The target is a Regulator of ribonuclease activity B domain-containing protein from Alphaproteobacteria.

Target sequence: MFGLFKKKSASPKNDGVRKALAAHGDDGTLVRHVIHFAYPLDDRDPGDKDAARAIVNDEIEVTYTETDDSPGIVFEHYREVASGGFDDLTNRLEDRLATIGWDYDGWECAVATGVQE

Starting nanobody binder, numbered sequentially along the chain: QVQLVESGGGPVEAGGSLRLSCAASGRIFKSEPFAWFRQAPGKEREFLSVLRWGSSETSIADSVKGRFTMSRDPAKITVYLQMNGLKPEDTAVYYCAAAFGILLPYLTDSSFYNDWGQGTQVTVSS

Co-folded model of the target and the binder:
Amino acid sequence: MFGLFKKKSASPKNDGVRKALAAHGDDGTLVRHVIHFAYPLDDRDPGDKDAARAIVNDEIEVTYTETDDSPGIVFEHYREVASGGFDDLTNRLEDRLATIGWDYDGWECAVATGVQE
Amino acid sequence: QVQLVESGGGPVEAGGSLRLSCAASGRIFKSEPFAWFRQAPGKEREFLSVLRWGSSETSIADSVKGRFTMSRDPAKITVYLQMNGLKPEDTAVYYCAAAFGILLPYLTDSSFYNDWGQGTQVTVSS
């Protein structure tokens, strides 16, 4: 058991993204476009997209935008990215998708500032 | 974090070709964007190309469109920049970079990239 990498810890990637946003005057607190990615662990198995979407739908309301040929799902919504609630969401997505052989690949967002644009 | 090591630079005559390699190590996600930049002496870093690790689509800067092509090899965990029709103006240090969490349209700005290689020198003689 690797205690240094507990699944419920905040993601260093989420912290890294917030650091990059902060360097551009964006503290992550404004609502912005957020895109999430998930893929089956085994590329040869097309995976059960309906099961993956059911997990996501149970956690959040999103729009799915993956192409028909994609092996994974792409899901989008608008929210802030600074809160503990955001980190809780990404951790739960990772944990729950893993139960069906899917990997939560991460997220990306638009830059949003309250300062002159 | 991703560690990046560029190779394949060197001297080349004008009109020649080079293929640069960027070996990546560490944890890589399919959605992760990888880019090539270059920096000539006394100039700012210039965006050349970006792709997502798991994507079939690349974006290429207008200044090199038609001459440079970005690609990847998942088995070797490597991204490439194929450079054809090289000109003395292409002389620069070429960098591979990786980012996370920022939409692609913003990624022509080098300041969003978290991980950088050490660079490889390309010198094009006339």

All structures and binding outcomes here come from computation, not experiment.

What do F100T, I102Q and S111Y do in the binder's CDR3?

Prediction: Computed binding goes down sharply. In the starting design, F100 rests against target K13 and V17, I102 meets target L21, and S111 hydrogen-bonds to target H24. The variant has no reliable pose. Polar side chains may suit this largely nonpolar helix face poorly, but no substitution can be blamed individually.

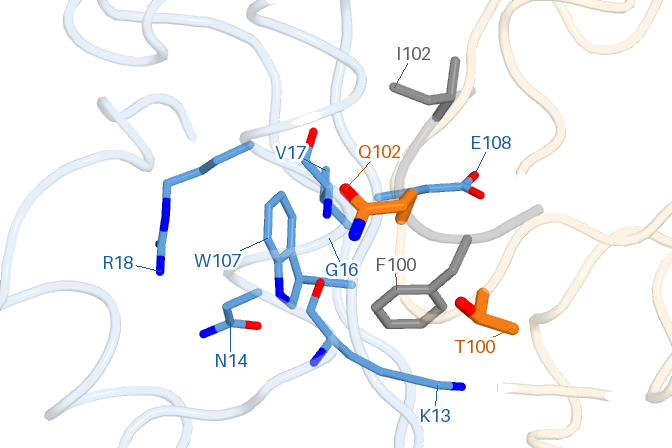
F100T and I102Q laid onto the earlier pose near target K13 and V17, with old side chains gray, new ones orange and target residues blue. In every panel, a dashed line is a polar contact in that particular model; the description keeps to bonds found in a majority of the models.

How does L103R fare alone?

Prediction: It ranks far lower. Binder L103 lies against target I35, E108, C109 and A110, and forms a backbone-to-backbone hydrogen bond with C109. Arginine puts a long, charged side chain in this snug site, and with no dependable pose its contacts are unknown.

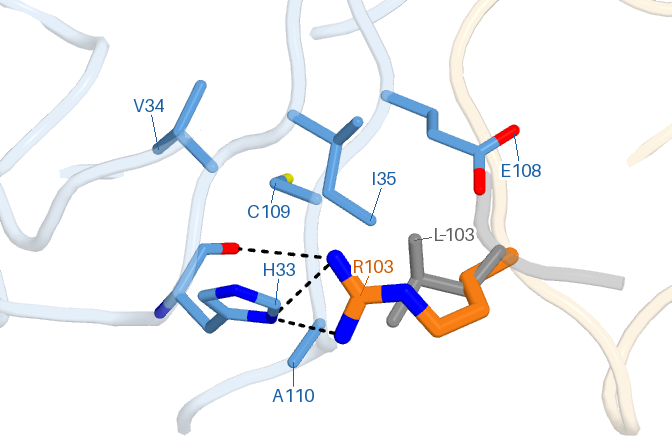
L103R beside target I35, E108, C109 and A110.

What follows from K30T, I102H and L103M?

Prediction: The variant is far inferior by the score. Binder K30, in CDR1, lies along target Y39, forms a salt bridge with target D43 and bonds through its backbone to target D105. Threonine cannot make that salt bridge, and two hydrophobic CDR3 contacts change as well. The pose is too uncertain to separate these effects.

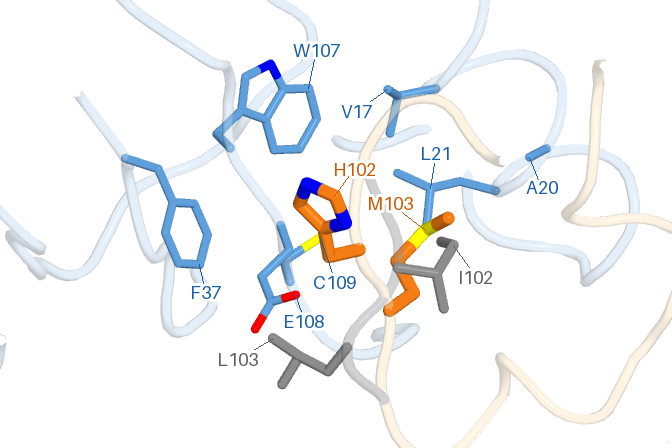
L103M and I102H near target L21, E108 and C109.

How do K30Q, L103G and S111F compare?

Prediction: They rank much worse, again without a trustworthy pose. Glutamine lacks the charge that pairs with target D43, glycine has no side chain to set against target I35, and phenylalanine has no hydroxyl for target H24. Any of these could contribute.

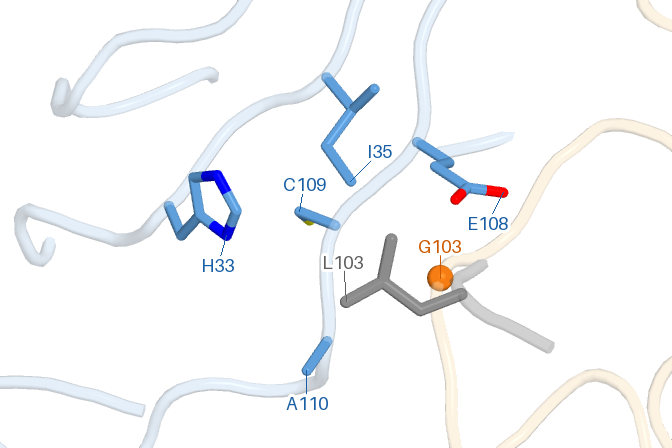
L103G beside target I35, C109 and A110.

What is the effect of R27Y in CDR1?

Prediction: Computed binding goes down, and the placement of the binder becomes uncertain. Binder R27 only grazes target D103, so its contacts do little to explain the drop.

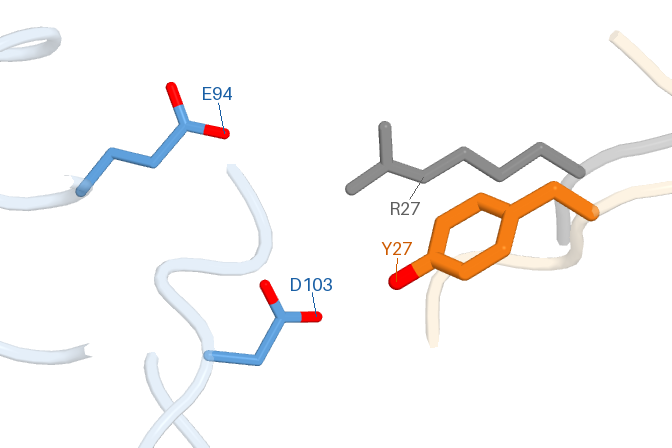
R27Y near target E94 and D103.

Where do S31L, E32L and S111V leave the design?

Prediction: It ranks far lower. Binder S31 touches target F37 and hydrogen-bonds to target D105 through both backbone and side chain, while binder E32 has no lasting contact. The substitutions remove the hydroxyls facing target D105 and H24, a plausible cost, though no reliable pose confirms it.

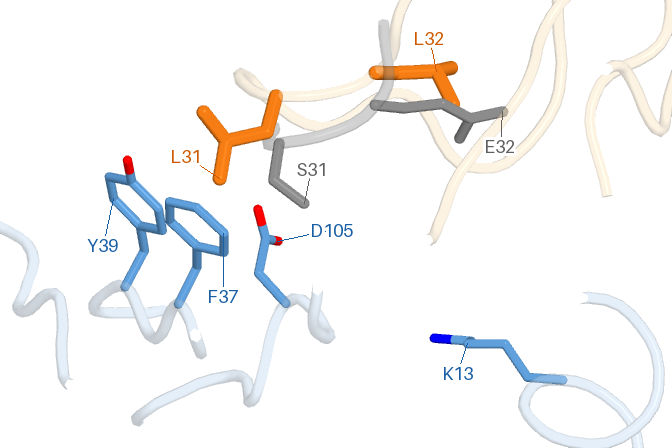
S31L and E32L near target K13, F37 and D105.

What about R27L?

Prediction: This variant is inferior by the score. Leucine makes no persistent contact where arginine brushes target D103. Since tyrosine also ranks lower, a positive charge may be useful near the target's acidic residues.

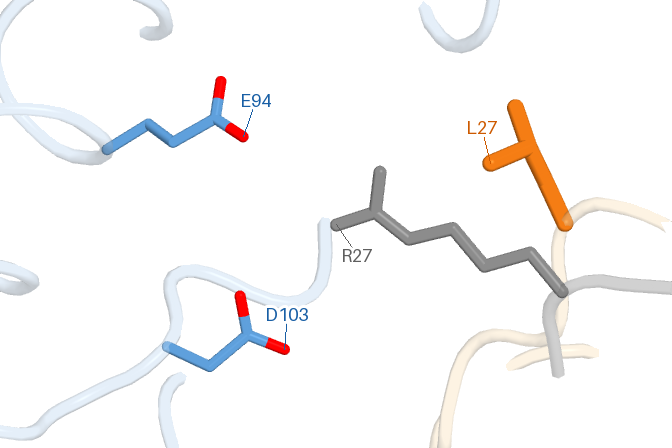
R27L near target E94 and D103.

How do R27P, I102L and L103F perform together?

Prediction: Computed binding falls steeply. Proline removes a charge and constrains CDR1, leucine reshapes the side chain facing target L21, and phenylalanine adds bulk near target I35. No clear pose emerges to show which matters.

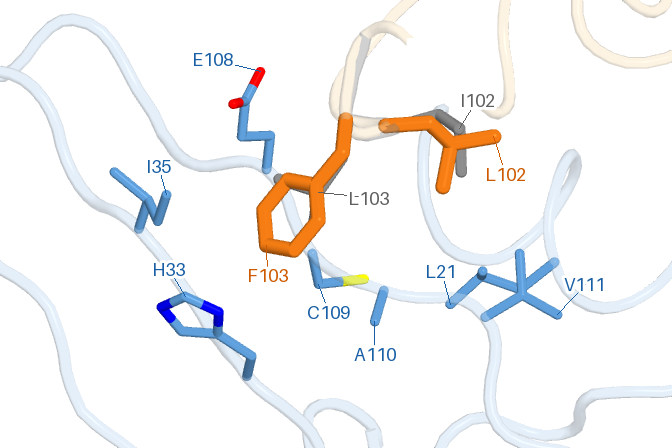
L103F and I102L near target L21, I35 and C109.

What happens with S31N, L103R and N114Q?

Prediction: The variant ranks higher and replaces the starting design as the current lead. Binder N31 keeps the serine's contacts and adds packing and a hydrogen bond with target Y39. Binder R103 retains the backbone bond to target C109, hydrogen-bonds to target H33 and forms a salt bridge with target E108. Binder Q114 settles against target G16, whereas asparagine only skimmed target A20.

Elsewhere, binder R27 gains a salt bridge with target E94 and binder F100 reaches target W107, while binder Y106 loses contact with target A110. Because L103R alone ranks far lower, its value appears to depend on one or both companion substitutions.

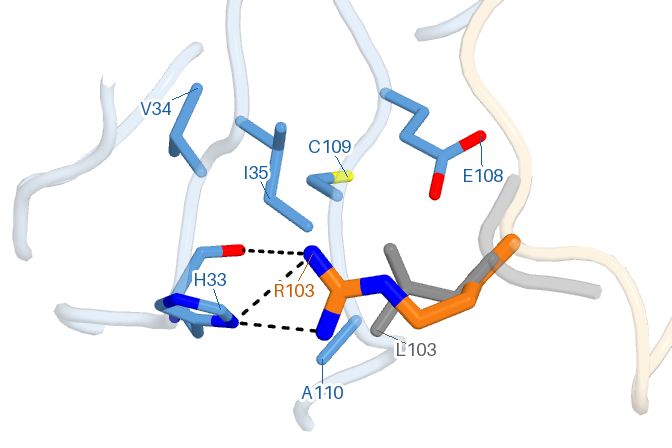
L103R beside target H33, I35, E108 and C109.

What does F100I do to the current lead?

Prediction: It ranks worse. The ring of binder F100 spans target K13, V17, G106 and W107, but isoleucine reaches only V17. Binder E32 also loses a salt bridge with target K13, and binder R103 loses its hold on target I35 and the H33 backbone. A broad ring probably bridges the target's helix and strand better than a short, branched side chain.

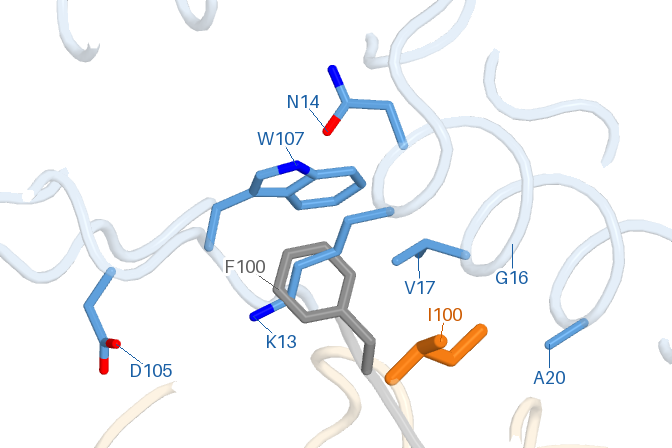
F100I among target K13, V17 and W107.

How does I102F fare?

Prediction: Computed binding goes up, and this becomes the current lead. Where isoleucine touches only target L21, phenylalanine covers V17, A20 and L21. Binder Y106 gains a hydrogen bond to the backbone of target V111, although binder R103 loses its contacts with target H33. Wider coverage of the nonpolar helix face likely accounts for the gain.

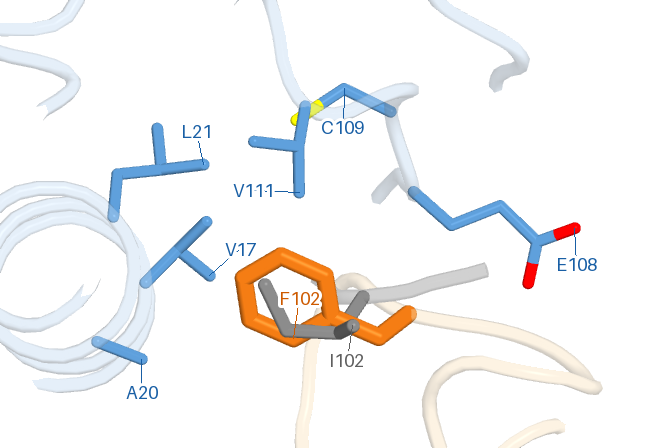
I102F beside target V17, A20 and L21.

What comes of F29N, P33A and L104M?

Prediction: The variant is superior by the score, so all three are carried forward. Binder N29 touches target K13 and D105, as phenylalanine did, and adds a hydrogen bond to the D105 backbone. Binder R27 gains packing and a backbone bond with target K13, and binder N31 bonds to the backbone of target W107.

Binder positions 33 and 104 make no lasting target contact before or after. The added CDR1 hydrogen bonds may explain the gain, but no substitution is tested alone.

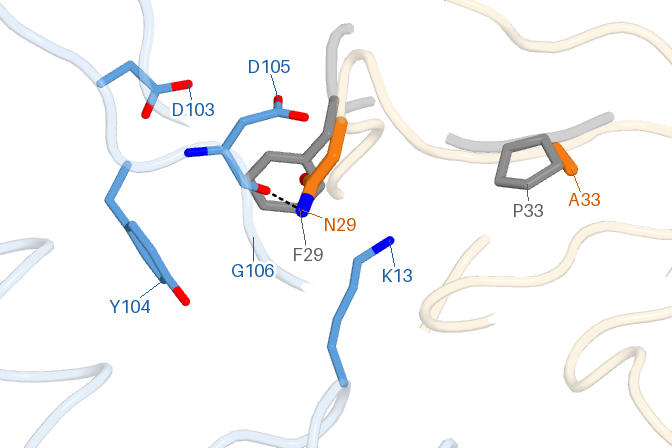
F29N and P33A, with target K13, D105 and G106.

How do E32Y, F100L and F112Q compare with the current lead?

Prediction: They rank far worse, with no dependable pose. Tyrosine cannot keep binder E32's salt bridge with target K13. The other substitutions remove the ring spanning target K13, V17, G106 and W107 and the ring resting on target H24 and V111. The result fits a preference for phenylalanine at binder position 100 without isolating it.

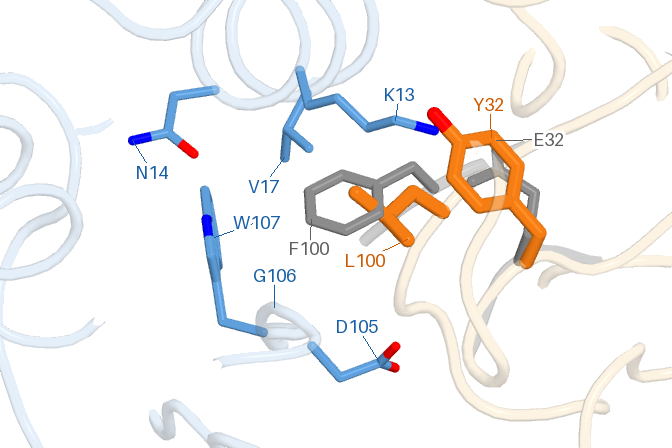
F100L and E32Y laid onto the earlier pose near target K13, V17 and W107.

What do N29R, Y106S and Q114F change?

Prediction: Computed binding drops a long way. Binder R29 loses the hydrogen bond to the target D105 backbone and brings a positive charge close to target K13. Binder R27 loses its contacts with target K13 and E94, plausibly a consequence of that repulsion.

Binder S106 scarcely reaches target V111, where tyrosine touched A110 and V111 and bonded to the V111 backbone. Binder F114 meets target A20 instead of G16, and binder R103 gains contact with target C109. The share of each substitution is unresolved.

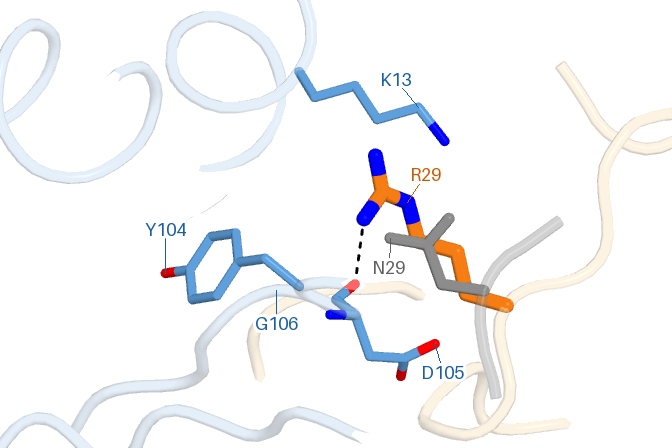
N29R near target K13 and D105.

What is the effect of Y106L?

Prediction: It ranks about level, and the current lead stays. Leucine only brushes target V111, giving up tyrosine's packing and hydrogen bond, while binder S111 gains packing against target H24. The tyrosine's contacts therefore seem to add little.

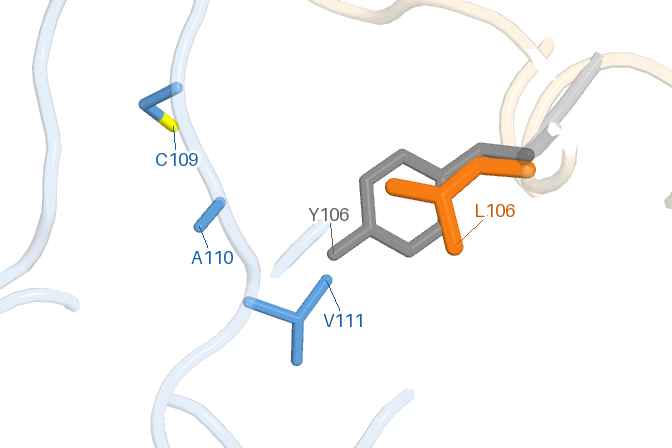
Y106L near target A110 and V111.

The best design overall carries F29N, S31N, P33A, I102F, L103R, L104M and N114Q. It ranks far higher than the start, and its interface is modelled with confidence.

Final sequence: QVQLVESGGGPVEAGGSLRLSCAASGRINKNEAFAWFRQAPGKEREFLSVLRWGSSETSIADSVKGRFTMSRDPAKITVYLQMNGLKPEDTAVYYCAAAFGFRMPYLTDSSFYQDWGQGTQVTVSS

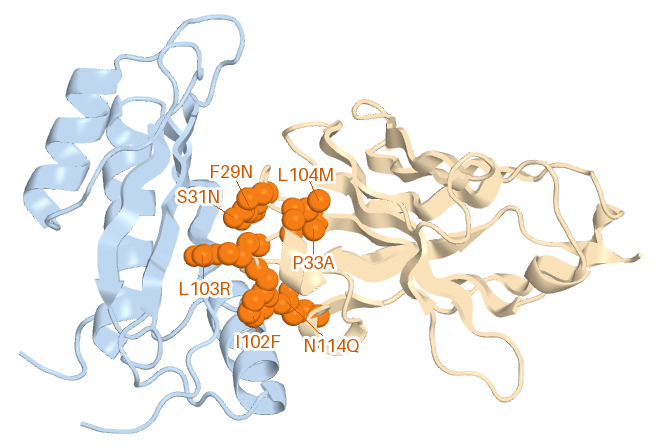
The final complex, with the target pale blue, the binder pale orange and side chains that differ from the start as orange spheres.

For this target, the predictions favor aromatic rings against the helix face, with binder F100 bridging target K13, V17 and W107, and binder F102 covering target V17, A20 and L21. Both preferences have support from single substitutions. Nearby, binder G101 pairs its backbone with target C109, and binder S111 and F112 meet target H24.

In CDR1, they favor hydrogen bonds from binder N29, K30 and N31 to the target strand around D105 and W107, although the two asparagines arrive only in combinations. Complementary charges complete the modelled interface: binder R27 with target E94, binder E32 with target K13, and binder R52 with target E108. Arginine at binder position 103 is favored only alongside S31N and N114Q, while position 106 tolerates leucine.

The predictions argue against shrinking binder F100 or replacing binder R27 with an uncharged residue, and, less firmly, against a positive charge at binder position 29, next to target K13.